# Designing a nanobody against a SiaC family protein

The target is a bacterial SiaC family regulatory phosphoprotein domain-containing protein, possibly shown here as just one domain. Its site is largely helical and mixes hydrophobic, polar and charged side chains.

Target sequence: MNNLSIEATKYTPRIHFQADKHHLIIEGESYPENTIAFYQEVFDWLETYLETYAEEPLTVRIKISYFNSSSSKALFDLFDMLDQSAEQGKKISVSWLYAEGDDIAQEYGEDFQMDLESLDFELIEFADGEA

Starting nanobody (VHH): DVQLVESGGGLVQPGGSLRLSCAASESSFSKRIMAWYRQGPGEQRELVAVIARRGKTDYADSVKGRFTISRDNAKNMVYLLMSNLRPEDTAVYYCNRLFREPWGQGTQVTVSS

Structure prediction before any mutation:
Amino acid sequence: MNNLSIEATKYTPRIHFQADKHHLIIEGESYPENTIAFYQEVFDWLETYLETYAEEPLTVRIKISYFNSSSSKALFDLFDMLDQSAEQGKKISVSWLYAEGDDIAQEYGEDFQMDLESLDFELIEFADGEA
Amino acid sequence: DVQLVESGGGLVQPGGSLRLSCAASESSFSKRIMAWYRQGPGEQRELVAVIARRGKTDYADSVKGRFTISRDNAKNMVYLLMSNLRPEDTAVYYCNRLFREPWGQGTQVTVSS
Repeated sequence: MNNLSIEATKYTPRIHFQADKHHLIIEGESYPENTIAFYQEVFDWLETYLETYAEEPLTVRIKISYFNSSSSKALFDLFDMLDQSAEQGKKISVSWLYAEGDDIAQEYGEDFQMDLESLDFELIEFADGEA
Repeated sequence: DVQLVESGGGLVQPGGSLRLSCAASESSFSKRIMAWYRQGPGEQRELVAVIARRGKTDYADSVKGRFTISRDNAKNMVYLLMSNLRPEDTAVYYCNRLFREPWGQGTQVTVSS
């Protein structure tokens, strides 16, 4: 299947999903005017990927410096999809990166992590200047 | 394992105020981001207000400046103070974690002259 690449904008994150390398990146800021429209392509791609590559290990890197409430729903749905796939045996590792001092990003990561049953989900703090 | 009881709804005139309460039974809700949602007639459930574990809040644009979410972690309670109510605020109001099942029964708010 083809890779998915969406360039970041002022209001939407960069999406870089590499099917051939089993590595997914979401980074930047997320407060799109139409969150459902922006993330629908992401979800459609991911569903196809998970159906196609049931056995290959997947790594996911999430580095979002700001996101609105509708984007938090999109992230919840994304992690729920990954958790269900991991429950069925797929090896998936998610890294949730948050900047030092970003208490809200840390709390969202902690909240997402609490409900996950099978998904490997790690919170990673990064220092100022790594951006 | 999660039980949510919303209360405090009722009939109110435009410009009026209501305070909604959400009781979470014997759960770790004090460790959760909590939110209020509403569902109007024939509409989808929408997020209204969010409160982080440590107290930071965020609101839908339609309610900013009129609604205030708060929490009492010691009592496992979440509140929504609604002021300057409008007919378009008429809905069943729900509290929950971020976008998780199950949902409570909700509490009806009706704003009518």

All structures and binding effects here are computed, not measured. Numbering runs sequentially along each chain, without an antibody scheme. Target residues are marked as such, and all others belong to the nanobody, whose binding loops are CDR1, CDR2 and CDR3. Each round mutates the parent, the best design so far, and is compared with it. A variant replaces the parent only if it comes out ahead.

## Round 1

What does Lys31Phe do in CDR1, where the lysine grazes target Met114?

It is predicted to impair binding. The variant has no reliable pose, and the lysine's faint contact does not explain the loss.

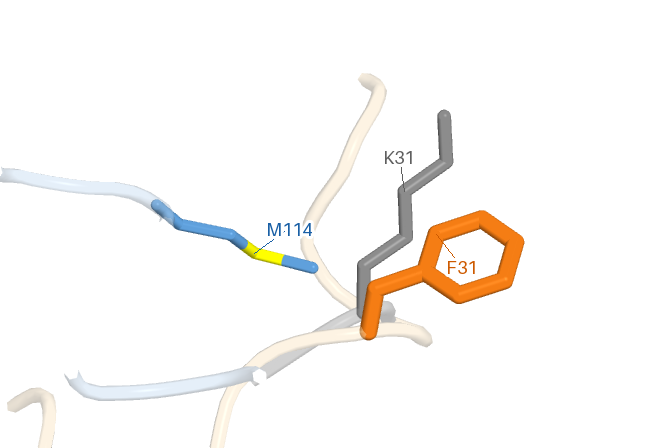
Lys31Phe overlaid on the parent's pose near target Met114, with the old side chain gray, the new one orange and target residues blue. Only one of the repeated predictions is pictured each time, with dashes for its possible hydrogen bonds; the description keeps to bonds found in a majority of the models.

## Round 2

Asp58 brushes target Ser69, and Phe99 rests against target Lys73 and Phe76. Arg100 lies on target Phe76, forms salt bridges with target Asp111 and Asp115, and hydrogen-bonds to the target's Asp111 backbone. How does Asp58Pro/Phe99Leu/Arg100Lys fare?

It comes out behind in the prediction, with its placement uncertain. Lysine keeps the charge but may not reproduce arginine's bonding, though any of these mutations could be responsible.

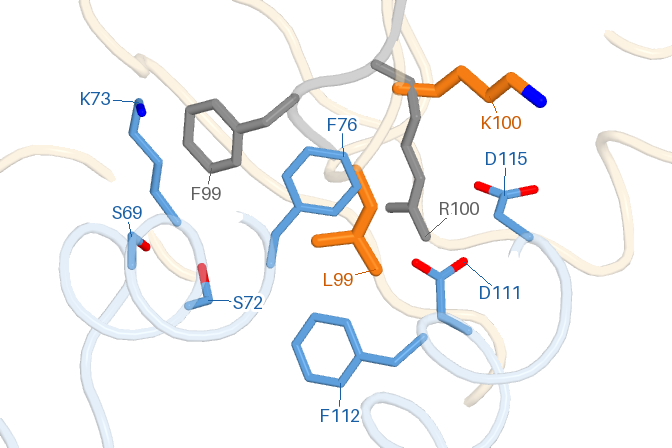
Phe99Leu/Arg100Lys overlaid on the parent's pose, near target Lys73, Phe76, Asp111 and Asp115.

## Round 3

What if Arg100Asp alone reverses the charge paired with target Asp111 and Asp115?

The predicted effect is negative. No dependable pose emerges, but an aspartate would probably be repelled by this acidic patch.

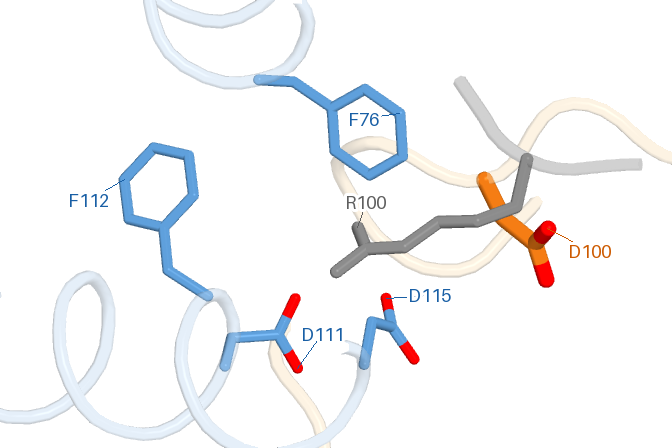
Arg100Asp with target Phe76, Asp111 and Asp115.

## Round 4

In CDR2, Arg53 meets target Glu107 through packing and a backbone hydrogen bond, and forms a salt bridge with target Glu110. What follows from Arg53Pro?

The variant comes out far ahead in the prediction and becomes the parent. Pro53 keeps only the packing against target Glu107, and Arg32 loses its salt bridge to target Asp111. The contacts do not explain the gain; proline may stiffen the loop in a suitable shape.

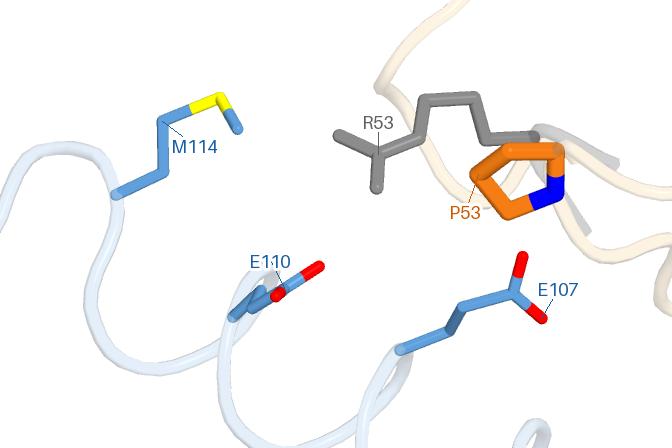
Arg53Pro with target Glu107, Glu110 and Met114.

## Round 5

In CDR3, Arg97 skims target Asp115, Leu98 sits against target Tyr108, and Phe99 contacts target Ser72, Lys73 and Phe76. What does Arg97Thr/Leu98Ile/Phe99Tyr do?

It is predicted to impair binding greatly, and no pose can be trusted. The loop may be sensitive to side-chain shape, but the individual effects cannot be separated.

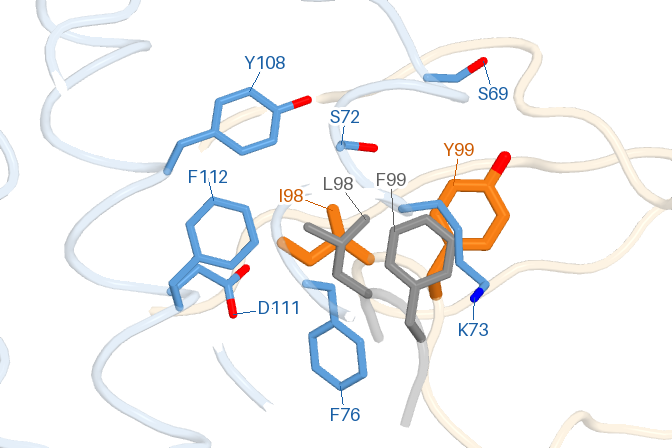
Leu98Ile/Phe99Tyr with target Ser72, Lys73, Phe76 and Tyr108.

## Round 6

How does Lys31Tyr fare, replacing the lysine that just reaches target Met114?

The predicted effect is strongly negative, and the pose is unresolved. With round 1, this suggests that aromatic rings suit this peripheral position poorly, for reasons the contacts leave open.

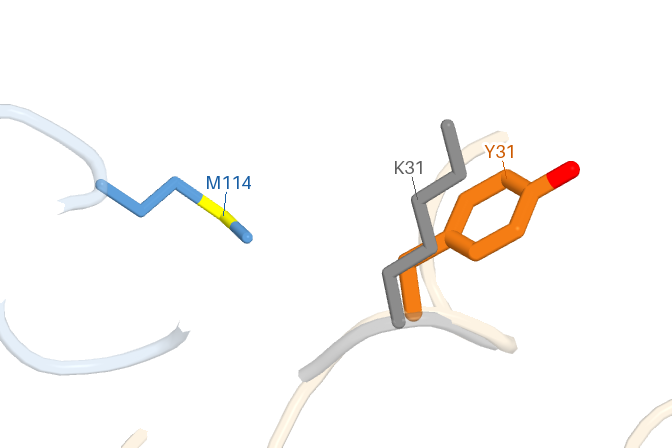
Lys31Tyr overlaid on the parent's pose beside target Met114.

## Round 7

Arg32 lies against target Met114 and pairs with target Asp115, while Leu98 and Phe99 cover target Tyr108, Ser72, Lys73 and Phe76. What comes of Arg32His/Leu98Trp/Phe99Thr?

It falls far behind in the prediction, without a convincing pose. A lost salt bridge, crowding at 98 and reduced packing at 99 are all plausible causes.

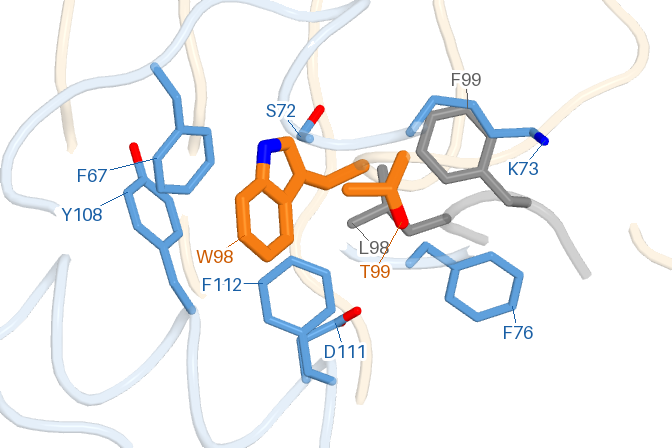
Leu98Trp/Phe99Thr with target Lys73, Phe76, Tyr108 and Phe112.

## Round 8

What happens when Leu98Lys replaces the leucine resting on target Tyr108?

Predicted binding suffers badly. The nanobody cannot be placed reliably, but burying a charge against this aromatic surface is probably costly, despite the acidic residues nearby.

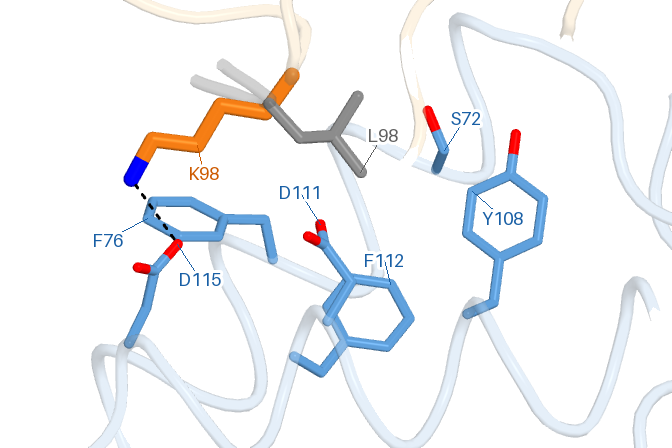
Leu98Lys with target Phe76, Tyr108, Asp111 and Phe112.

## Round 9

How does Leu98Thr, a smaller and uncharged replacement, do at the same contact with target Tyr108?

It too comes out far behind in the prediction, with no settled pose. Threonine may be too short and polar to supply leucine's hydrophobic packing.

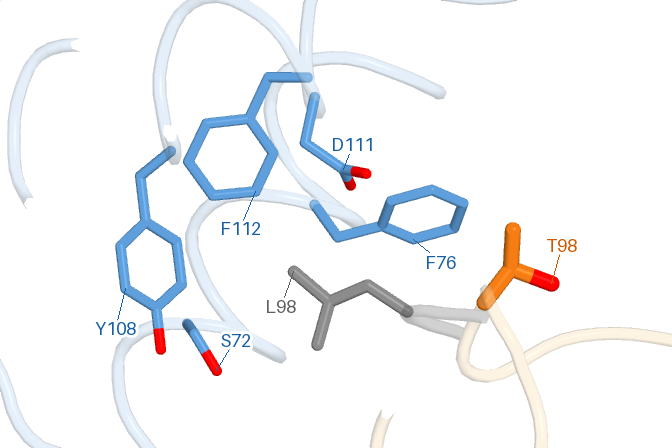
Leu98Thr overlaid on the parent's pose, near target Phe76, Tyr108 and Phe112.

## Round 10

Ser28 and Arg97 lightly touch target Met114 and Asp115, respectively. Arg54 forms salt bridges with target Asp103 and Glu107, also meeting the latter through packing and a backbone hydrogen bond. What does Ser28Thr/Arg54Asn/Arg97Ile change?

The predicted effect is large and negative. Thr28 still grazes target Met114, Ile97 has no steady contact, and Asn54 merely packs against target Glu107, now joined by Ala52. Losing the arginines beside an acidic surface may contribute, though neither change is isolated.

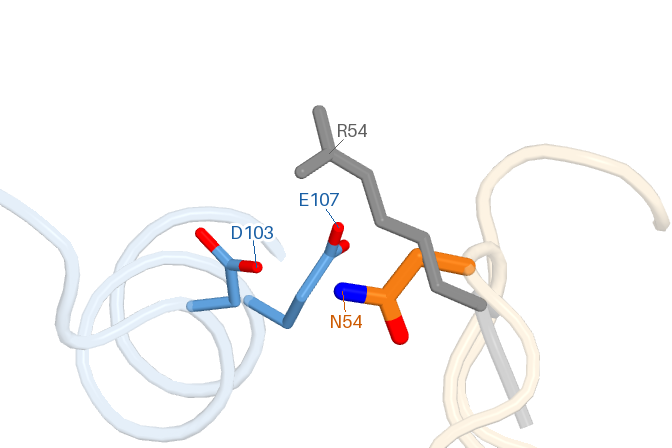
Arg54Asn with target Asp103 and Glu107.

## Round 11

Ala52 makes only glancing contact with target Ile104 and Glu107. What is the effect of Ala52Leu?

It is predicted to improve binding and is carried forward. Leu52 nestles against target Ile104, Glu107 and Tyr108, probably filling a partly hydrophobic space that alanine leaves open.

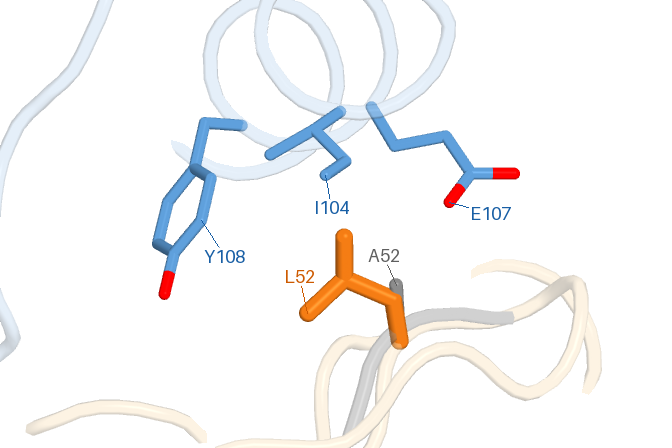
Ala52Leu with target Ile104, Glu107 and Tyr108.

## Round 12

What if Leu52Gly removes the side chain lying against target Ile104, Glu107 and Tyr108?

The variant comes out behind in the prediction. Gly52 hardly reaches target Glu107, and Arg54 loses its salt bridge to target Asp103. This supports the idea that filling the space matters.

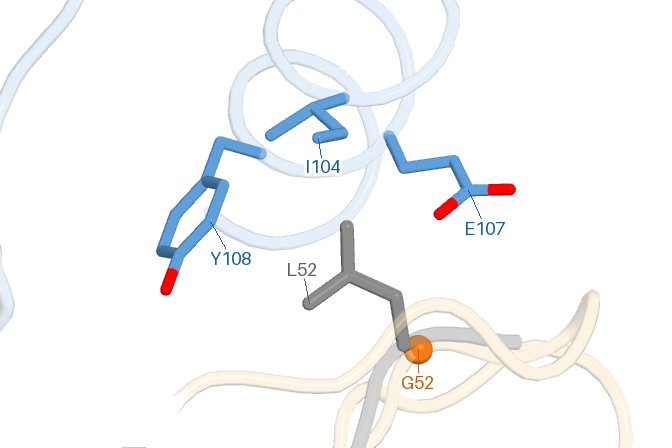
Leu52Gly with target Ile104, Glu107 and Tyr108.

## Round 13

Lys31 skims target Asp111 and Met114, Leu52 contacts target Ile104, Glu107 and Tyr108, and Phe99 covers target Ser72, Lys73 and Phe76. Where does Lys31Glu/Leu52Gly/Phe99Leu land?

It lands far behind in the prediction. Glu31 leans on target Met114, Leu99 keeps phenylalanine's partners, and Gly52 gives up leucine's packing. Arg54 trades target Asp103 for target Glu110. The loss exceeds that of Leu52Gly alone, suggesting an added cost from one or both other mutations.

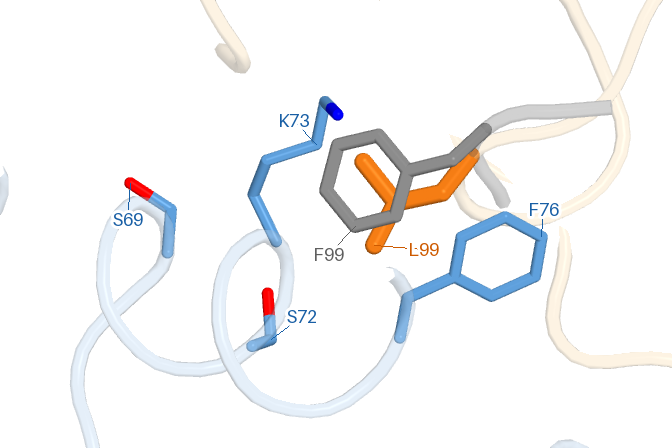
Phe99Leu with target Ser69, Ser72, Lys73 and Phe76.

## Round 14

What does Leu98Gly do by removing the side chain that meets target Tyr108?

It is predicted to impair binding severely. The nanobody adopts a different pose, with Gly98 just brushing target Lys73 and Asp77. Leu98 may therefore help set the binding orientation.

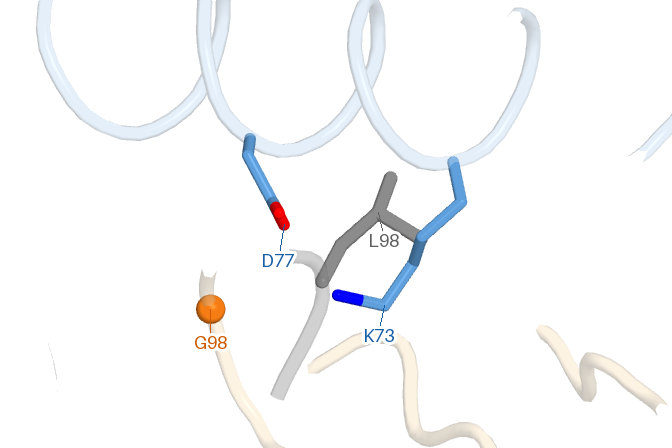
Leu98Gly near target Lys73 and Asp77, with the parent overlaid on the new pose.

## Round 15

Pro53 rests on target Glu107, Arg54 pairs with target Asp103 and Glu107, and Arg100 engages target Phe76, Asp111 and Asp115. How does Pro53Leu/Arg54Gly/Arg100Gln compare?

The predicted effect is strongly negative. The backbones of Leu53 and Gly54 hydrogen-bond to target Glu107. Gln100 contacts target Phe76 and hydrogen-bonds to target Asp115, while Arg32 regains its bridge to target Asp111. A looser CDR2 and the lost charges may outweigh these bonds.

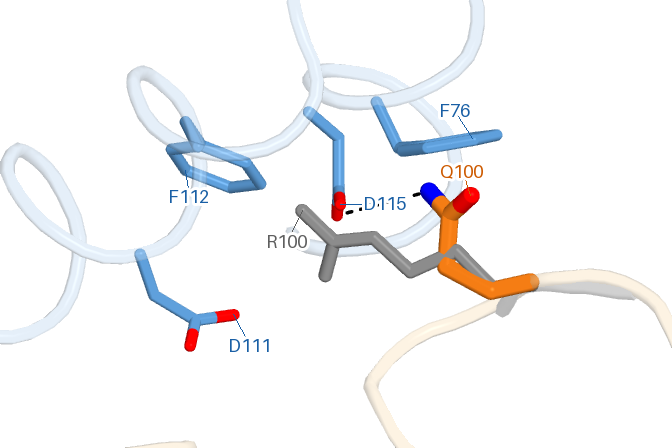
Arg100Gln with target Phe76, Asp111 and Asp115.

## Round 16

Arg54 pairs with target Asp103 and Glu107, Lys56 lies on target Ile104, and Phe99 covers target Ser72, Lys73 and Phe76. What comes of Arg54Ser/Lys56Asn/Phe99His?

It comes out ahead in the prediction, and all three mutations are kept. Ser54 hydrogen-bonds to target Glu107 through both backbone and side chain, and Asn56 stays against target Ile104. His99 preserves the ring's packing while adding hydrogen bonds to target Ser72 and the target's Lys73 backbone. These bonds may more than offset the lost salt bridges, but no single mutation can be credited.

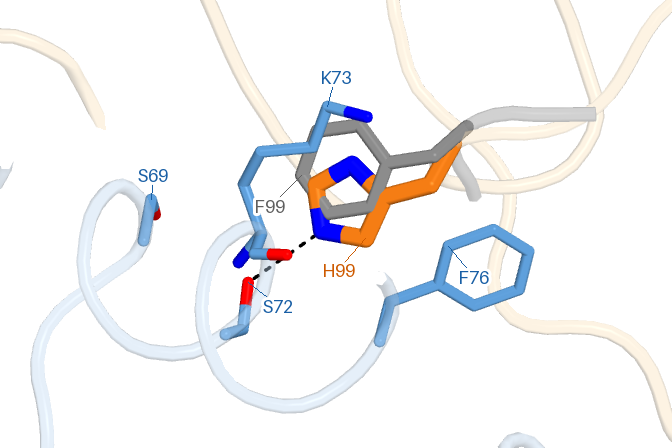
Phe99His with target Ser69, Ser72, Lys73 and Phe76.

## Round 17

Asp58 grazes target Ser69, His99 bonds to target Ser72 and Lys73, and Arg100 bridges target Asp111 and Asp115. What does Asp58Ile/His99Tyr/Arg100Tyr do?

It is predicted to impair binding greatly and yields no credible pose. The tyrosines may disrupt CDR3's polar bonding, although Asp58Ile could also contribute.

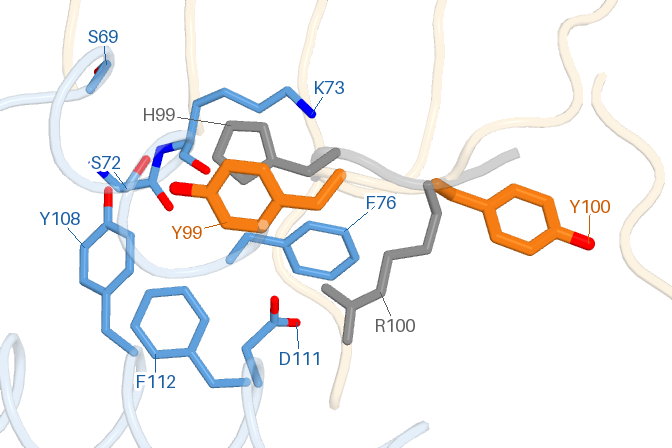
His99Tyr/Arg100Tyr overlaid on the parent's pose, near target Ser72, Lys73, Phe76 and Asp111.

## Round 18

Arg32 contacts target Met114 and Asp115, Val50 skims target Ser69 and Tyr108, and Arg100 engages target Phe76, Asp111 and Asp115. How does Arg32Tyr/Val50Gln/Arg100Asn fare?

It comes out far behind in the prediction. Tyr32 and Lys31 lie against target Met114, Gln50 hydrogen-bonds to target Tyr108, and Arg97 bonds to target Asp111. However, Asn100 has no stable contact, and Leu47 leaves target Ser69. Losing the salt bridges from 32 and 100 probably outweighs the additions.

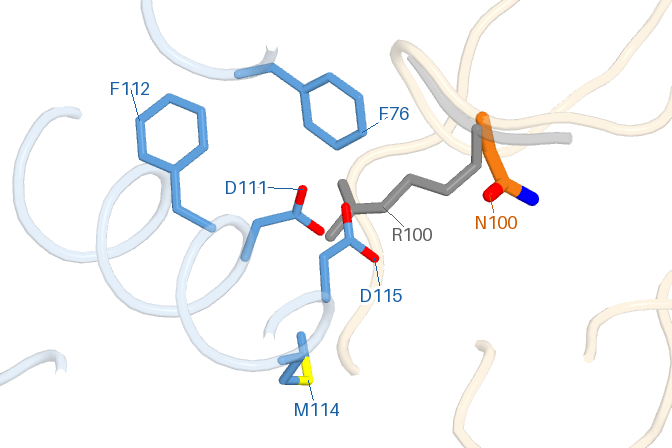
Arg100Asn with target Phe76, Asp111, Met114 and Asp115.

## What this target wants from a binder

The best design, from round 16, carries Ala52Leu/Arg53Pro/Arg54Ser/Lys56Asn/Phe99His. It comes out far ahead of the start in the prediction, with a confidently modelled interface.

Final sequence: DVQLVESGGGLVQPGGSLRLSCAASESSFSKRIMAWYRQGPGEQRELVAVILPSGNTDYADSVKGRFTISRDNAKNMVYLLMSNLRPEDTAVYYCNRLHREPWGQGTQVTVSS

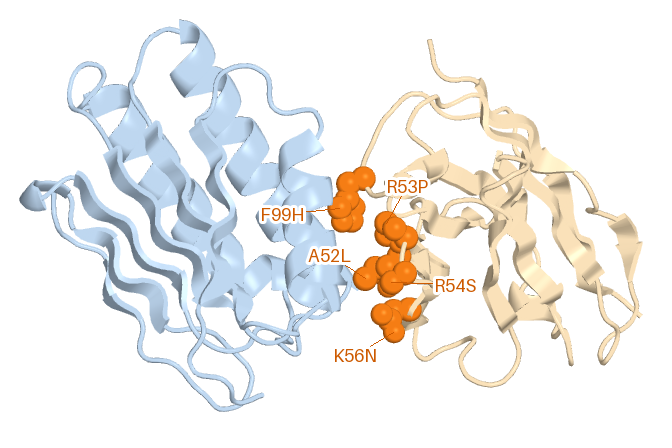
The whole final complex, with the target pale blue, the nanobody pale orange and side chains that differ from the start as orange spheres.

In CDR3, the predictions favor leucine at 98 against target Tyr108, and arginine at 100 reaching across target Phe76 to target Asp111 and Asp115. Between them, a compact ring at 99 fits against target Ser72, Lys73 and Phe76, with histidine also offering hydrogen bonds.

In CDR2, they favor hydrophobic leucine at 52 beside target Ile104 and Tyr108, and proline at 53 against target Glu107, each supported by a single mutation. Small polar residues at 54 and 56 are favored only as a set with His99. Completing the modelled interface, Arg32 meets target Met114 and Asp115, Ile33 meets target Tyr108 and Asp111, and framework Leu47 meets target Ser69.

The predictions argue against aromatic rings at 31, glycine at 52, charged, polar or tiny residues at 98, and an acid at 100. Other replacements of Arg100 also fall behind, though only tested in combinations. Despite the site's acidity, the favored design gives up its CDR2 salt bridges for close packing and hydrogen bonds, while keeping positive charge at 32 and 100.